# Fitting a minibinder to flagellar FliJ

The starting design is a 63-residue minibinder that lays its first and third helices against a helical surface of its target, the bacterial flagellar protein FliJ.

Starting design: MESRESKLFKLLNKALDLADRDPEAARRIFRRLWRRISGNPDLRREVRMFFRLFEFMVSQRKA

Target sequence: MSSLNALMVAIDAASRKRDEARQAVQERQRSQQAAQAQMDQLQHYVQEMQARWGVQQNQSVQPEVMFHQYQFMDRLQHAIGLQTRVLADLAIRLEAAQKALMACELRVSSLRKVVEVRRRDLALGQMRREQKETDERAAIQFFRRSFGLTFQEA

In silico complex, binder last:
């Protein structure tokens, strides 16, 4: 009984750690989704600028204005490069969190299997003790009849 | 004589240069420019796009 209680305490502790790991995965997934949304926005601006500047090539535009537009595009491409690195880092961190969760889930599953085996062994032992007690009562009853009949004849 | 549009883009790029050092100064530039161009939707679109890139640059510093 006390060893089974210790196993149940261990399962509770492992389950709390698994729940924490699940929360960490969810937080990493939300961060990745937010960073991807930012990347999509940056890429949308690249497409918008390319479309608008294609139209402007058929119009009279001051060279200094065009220079500033190219400067903005350079900044935008640099930001995309930075966001690519952010997304790569988040992918690594999410994979690590997913591996940590997998380890926690395996530990909970392993402990639950140990508890199930322990419960089965305890149940089998109880059945053997009950059968032995039943057999002992039958043997005692047989002895009492035989011994009592012996004393009556004598 | 430098055009009003050319001066606008100079200030917008200056504001982006300030994103790392003094983002509050950059925000003041964006607010001032936004008020000045209230009657020109094409220029407002340009200012908004620059401001969105500025916001991204500031958010990268906090991450």
């Amino acid at each position: 009984m006390s060893s089974l209680n210790a196993l149940m305490v261990a399962i509770d502790a492992a389950s709390r750690k698994r729940d924490e790991a699940r929360q960490a995965v969810q937080e990493r997934q939300r961060s990745q989704q937010a960073a991807q949304a930012q990347m999509d926005q940056l890429q949308h601006y690249v497409q918008e600028m390319q479309a608008r500047w294609g139209v402007q090539q058929n119009q009279s535009v001051q060279p200094e204005v065009m220079f500033h537009q190219y400067q903005f595009m350079d900044r935008l491409q640099h930001a995309i490069g930075l966001q690519t690195r952010v997304l790569a880092d988040l992918a690594i961190r999410l994979e690590a969190a997913q591996k940590a969760l997998m380890a926690c889930e395996l530990r909970v599953s392993s402990l639950r299997k140990v508890v199930e085996v322990r419960r089965r062994d305890l149940a089998l032992g109880q059945m053997r003790r009950e059968q032995k007690e039943t057999d002992e009562r039958a043997a005692i009853q047989f002895f009492r009849r035989s011994f009592g009949l012996t004393f009556q004849e004598a | 004589m430098e055009s009003r549009e050319s001066k606008l883009f100079k200030l917008l790029n200056k504001a982006l240069d300030l994103a790392d050092r003094d983002p509050e100064a950059a925000r003041r530039i964006f607010r001032r420019l936004w008020r000045r161009i209230s009657g020109n939707p094409d220029l407002r679109r340009e200012v908004r796009m620059f401001f969105r890139l500025f916001e991204f640059m500031v958010s990268q510093r906090k991450a």

Binder helix 1 runs along target V65 to R75, while helix 3 covers target Y45, F72, L76 and their neighbours. All structures here are computed models, and all outcomes are predicted from them rather than measured. Replacements always refer to the binder and are made in, and judged against, the best design so far.

## The centre, around target F72 and R75

D17 forms a salt bridge with target R75, and L53 rests on target F72, R75 and L76. What follows from D17→R with L53→M?

Prediction: Predicted affinity decreases sharply, and no reliable binding arrangement emerges. Charge repulsion, altered central packing or both could be responsible.

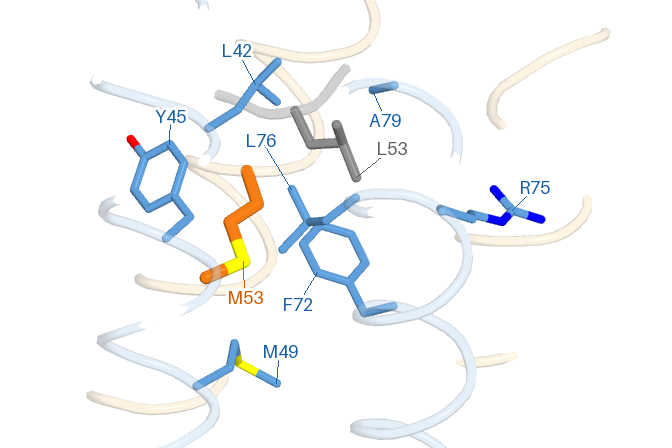
L53→M near target F72, R75 and L76, with the old side chain gray, the new one orange and target residues blue. Only one of the repeated predictions is pictured each time, with dashes for its possible hydrogen bonds; the text goes by what most predictions agree on, which may be fewer bonds.

S6 grazes the region around target E64, R45 lies near the similarly charged target R52, and L53 occupies the centre. How do S6→Q, R45→L and L53→A fare?

Prediction: A much weaker binder is expected, with no dependable placement. Alanine may leave a hollow, though its effect is not isolated.

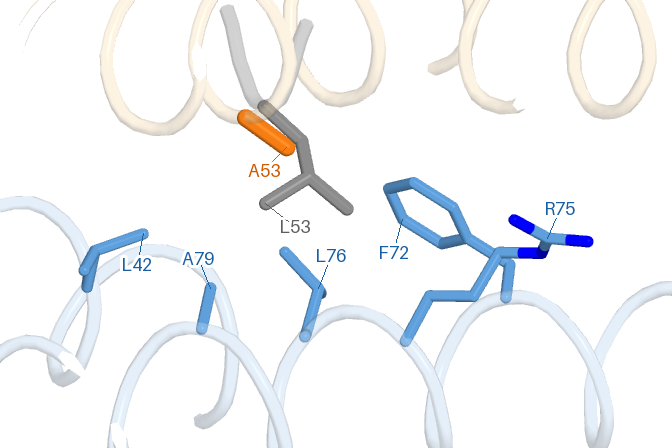
L53→A beside target F72, R75 and L76.

E2 brushes target E64, L16 meets target F72 and R75, and binder M49 lies against target Y45, M49 and F72. What about E2→M, L16→K and M49→Q?

Prediction: These are predicted to impair binding severely. The complex is uncertain, but making two hydrophobic contacts polar is a plausible cause.

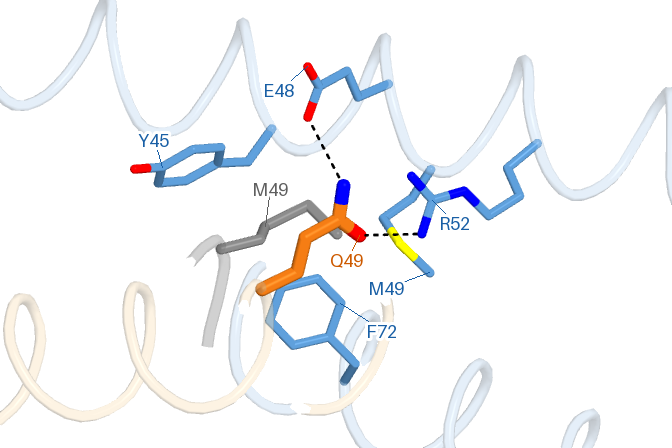
M49→Q among target Y45, M49 and F72.

What happens when D17→N alone removes the charge paired with target R75?

Prediction: Predicted affinity is essentially unchanged. Asparagine hydrogen-bonds to that arginine, which apparently suffices.

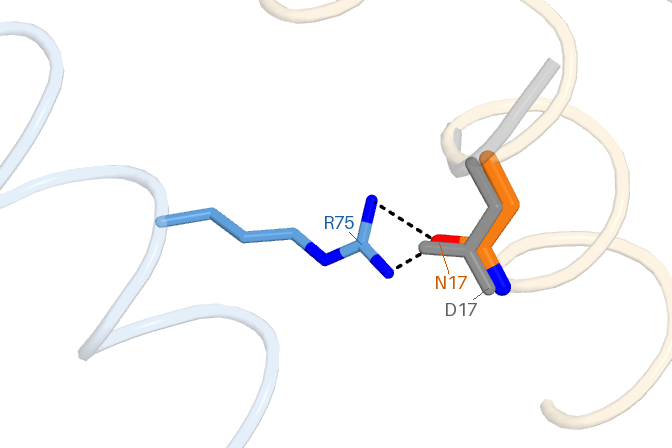
D17→N opposite target R75.

N13 hydrogen-bonds to target Q71 and R75. What does N13→H do?

Prediction: Predicted affinity increases greatly, and H13 is carried forward. It hydrogen-bonds to target R75 and the backbone of target H68, and rests against target Q71 and F72. The ring probably suits this spot by combining polar bonding with broader packing.

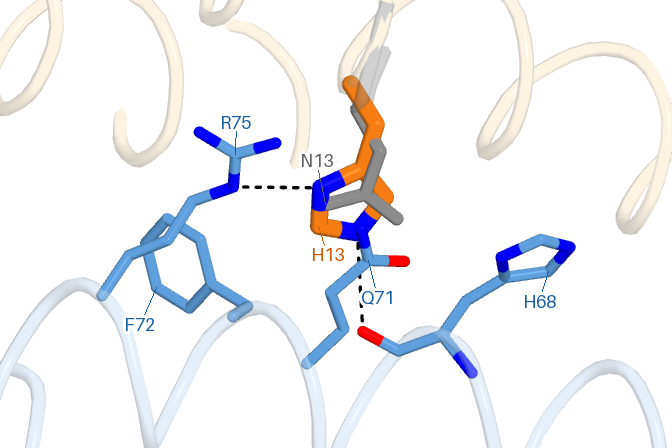
N13→H among target H68, Q71, F72 and R75.

## The flanks, around target H68 and R52

F9 lies on target H68, and E46 forms a salt bridge with target R52. How does a design with F9→W and E46→L compare?

Prediction: It is expected to be a stronger binder, and both replacements stay. W9 spans target H68 and Q69, L46 skims target W53, and binder D42 now pairs with target R52. The larger ring may help while the substitute salt bridge offsets the lost one.

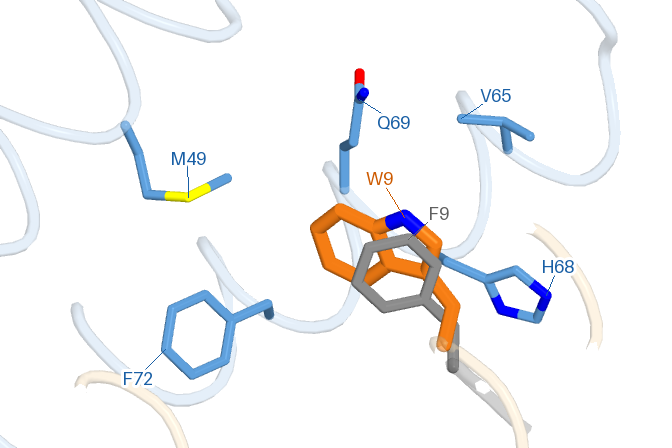
F9→W beside target H68 and Q69.

Binder M49 contacts target Y45, E48, M49 and F72, while Q60 hydrogen-bonds to target Q83. What comes of M49→N with Q60→H?

Prediction: Predicted affinity decreases steeply. H60 keeps the hydrogen bond and reaches target L82. N49 hydrogen-bonds to target E48 but loses target M49, suggesting that polar bonding cannot repay lost hydrophobic packing.

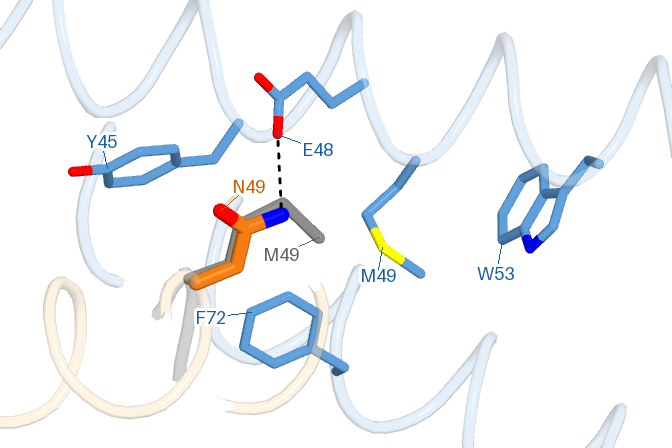
M49→N near target Y45, E48, M49 and F72.

W9 covers target H68 and Q69, D42 pairs with target R52, and binder M49 fills the same patch. What if W9→F, D42→N and M49→E are combined?

Prediction: This design is expected to be a far weaker binder. F9 still packs, but N42 has no lasting contact. E49 pairs with target R52 yet sits near target E48, so repulsion may compound the loss of methionine's packing.

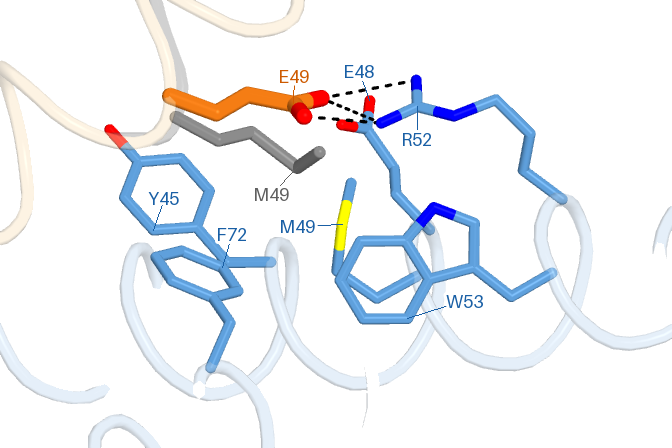
M49→E near target E48 and R52.

E5 touches target V65, R45 pairs with target E48, and F50 meets target F72. What is the effect of E5→L, R45→Y and F50→Y?

Prediction: Expected affinity holds level, so none is kept. The binder shifts, with Y45 hydrogen-bonding to target E48 and Y50 to the backbone of target H68 and F72. Losses elsewhere, including H13's bond to target H68, may cancel these gains.

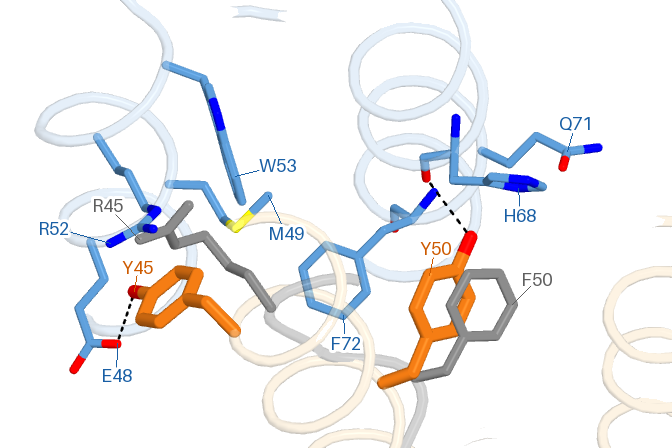
R45→Y and F50→Y near target E48, H68 and F72, with the old binder overlaid on the new pose.

## The end of helix 3

Binder R52 leans on target Y45, M57 grazes target R75, and Q60 hydrogen-bonds to target Q83. Where do R52→D, M57→F and Q60→M lead?

Prediction: They are predicted to improve binding and join the best design so far. D52 hydrogen-bonds to target Q41 and Y45, F57 covers target H78, A79 and L82, and M60 reaches target V86. Both the added bonds and the wider hydrophobic footprint may contribute.

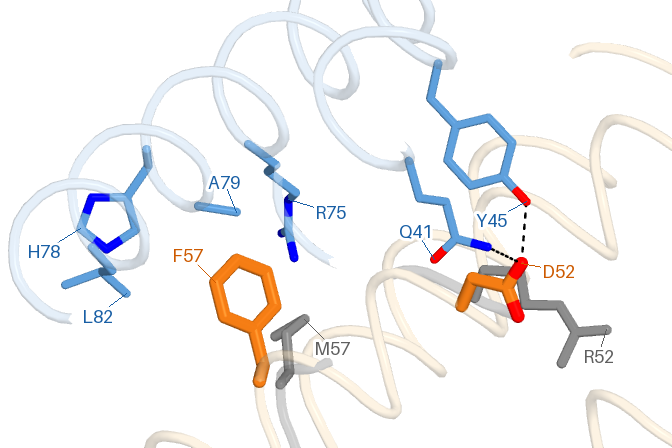
R52→D and M57→F with target Q41, Y45, H78, A79 and L82.

## The rim and the helix 1 face

S6 now touches target E64, while R32 on helix 2 has no stable partner in FliJ. What do S6→A and R32→D change?

Prediction: Predicted affinity hardly moves, and neither is adopted. Alanine preserves the contact, and D32 stays off the interface.

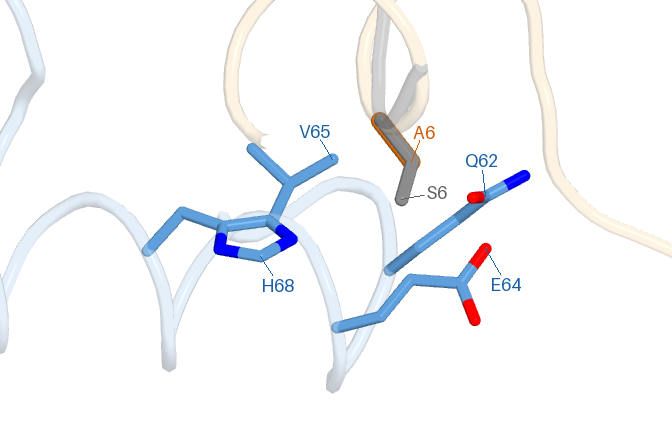
S6→A beside target E64.

K10 lies against target H68. How does K10→R fare?

Prediction: Comparable binding is expected, so lysine stays. Arginine only brushes the histidine, while binder S3 gains a hydrogen bond to target Q62, perhaps an even trade.

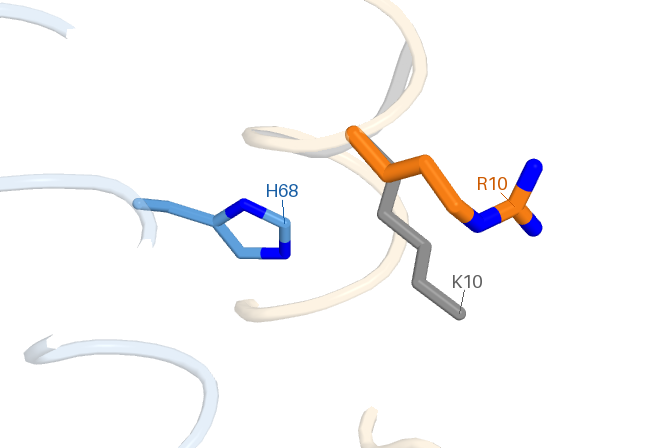
K10→R next to target H68.

L16 touches target R75, whereas L12 and R32 lack lasting contacts. What results from L12→A, L16→I and R32→D?

Prediction: Modelled affinity stays about the same, and the design is set aside. Isoleucine keeps leucine's contact and the other two remain unengaged, which probably explains the tolerance.

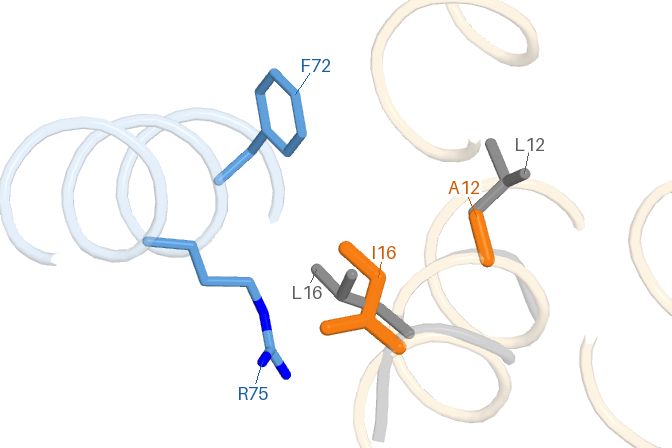
L16→I and L12→A near target F72 and R75.

K10 meets target H68, W34 has no regular partner in FliJ, and D42 pairs with target R52. What about K10→R, W34→K and D42→V?

Prediction: No real change in binding is predicted, and none is retained. R10 keeps its contact, and V42 settles against target W53, possibly compensating for the salt bridge.

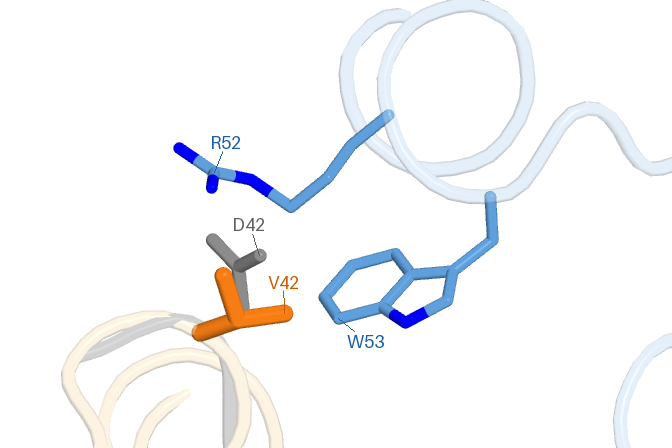
D42→V near target R52 and W53.

S6 touches target E64, H13 hydrogen-bonds to target H68 and R75, and F56 spans target Q38, L42, A79, L82 and Q83. How do S6→M, H13→L and F56→V compare?

Prediction: Predicted affinity decreases. M6 adds target V65, but L13 packs without hydrogen bonds and V56 reaches only target Q38 and L42. Either loss could account for the decline.

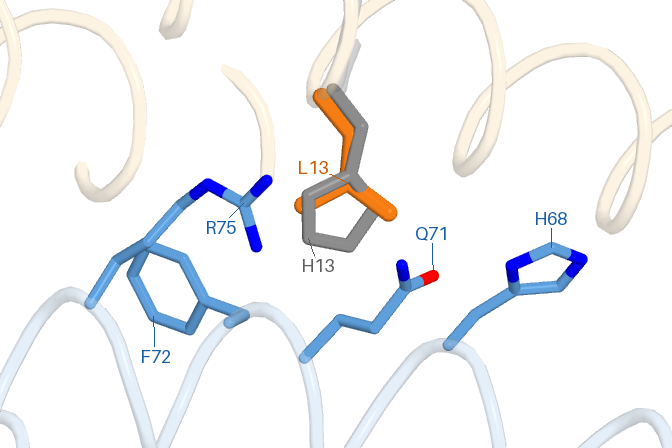
H13→L among target H68, Q71, F72 and R75.

What does S6→A do by itself, at the contact with target E64?

Prediction: Expected binding is much the same, and serine stays. Alanine touches the same glutamate, suggesting the hydroxyl is dispensable.

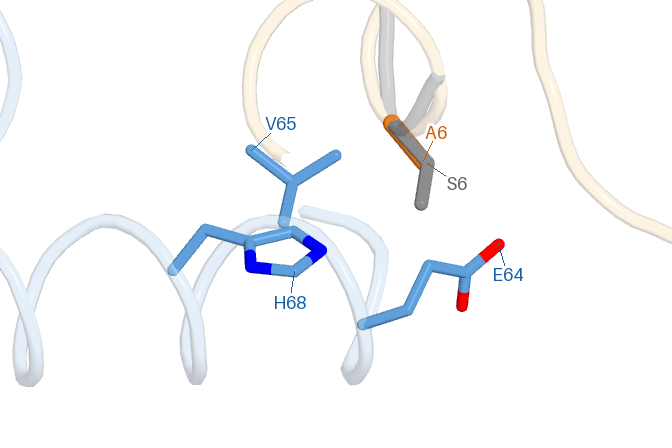
S6→A with target E64, V65 and H68.

D17 still forms its salt bridge with target R75. How does D17→N behave with H13 nearby?

Prediction: Predicted affinity is again steady, and aspartate remains. N17 hydrogen-bonds to that arginine while H13 loses its own bond to it, so this polar network seems adaptable.

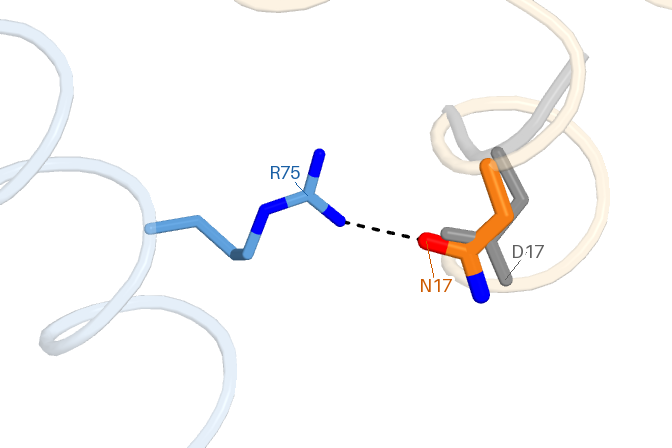
D17→N facing target R75.

S6 contacts target E64, W9 covers target H68, Q69 and F72, and F50 also meets target F72. What follows from S6→K, W9→Y and F50→P?

Prediction: A weaker binder is expected. K6 forms a salt bridge with target E64, Y9 hydrogen-bonds to target Q69, and P50 still touches target F72. These contacts do not explain the decline, though proline may strain helix 3.

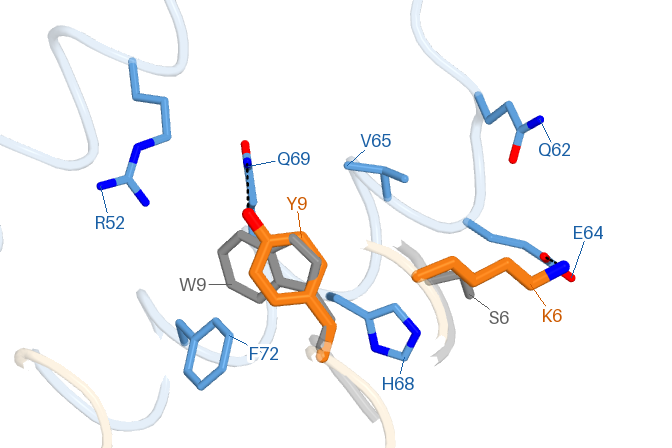
W9→Y and S6→K near target E64, H68, Q69 and F72.

## The whole interface

The best design overall carries F9→W, N13→H, E46→L, R52→D, M57→F and Q60→M. Its interface is confidently modelled, and it is expected to be a much stronger binder than the starting design.

Final sequence: MESRESKLWKLLHKALDLADRDPEAARRIFRRLWRRISGNPDLRRLVRMFFDLFEFFVSMRKA

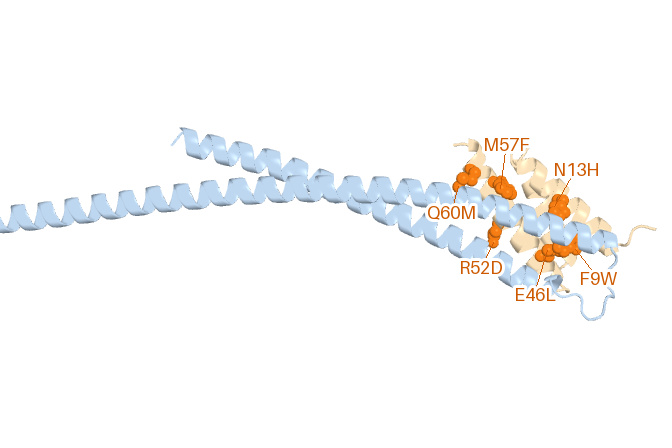
The final complex, with FliJ pale blue, the binder pale orange and the replaced side chains as orange spheres.

The predictions favor a hydrophobic centre, with binder M49, F50 and L53 gathered around target F72. Beside it they favor histidine at binder position 13, which both packs and hydrogen-bonds and is the only replacement to show a gain alone. W9 with L46 is favored as a pair, as is the group of a short polar D52 and bulky nonpolar F57 and M60, which extend the patch around binder F56.

Target R75 appears content with an acid or an amide at binder position 17, and binder positions 6, 10 and 16 tolerate conservative replacements. The features to avoid are inferred from combined replacements: polar or charged side chains at binder position 49, positive charges facing target R75, smaller side chains at binder positions 53 and 56, loss of hydrogen bonding at binder position 13, and proline within helix 3.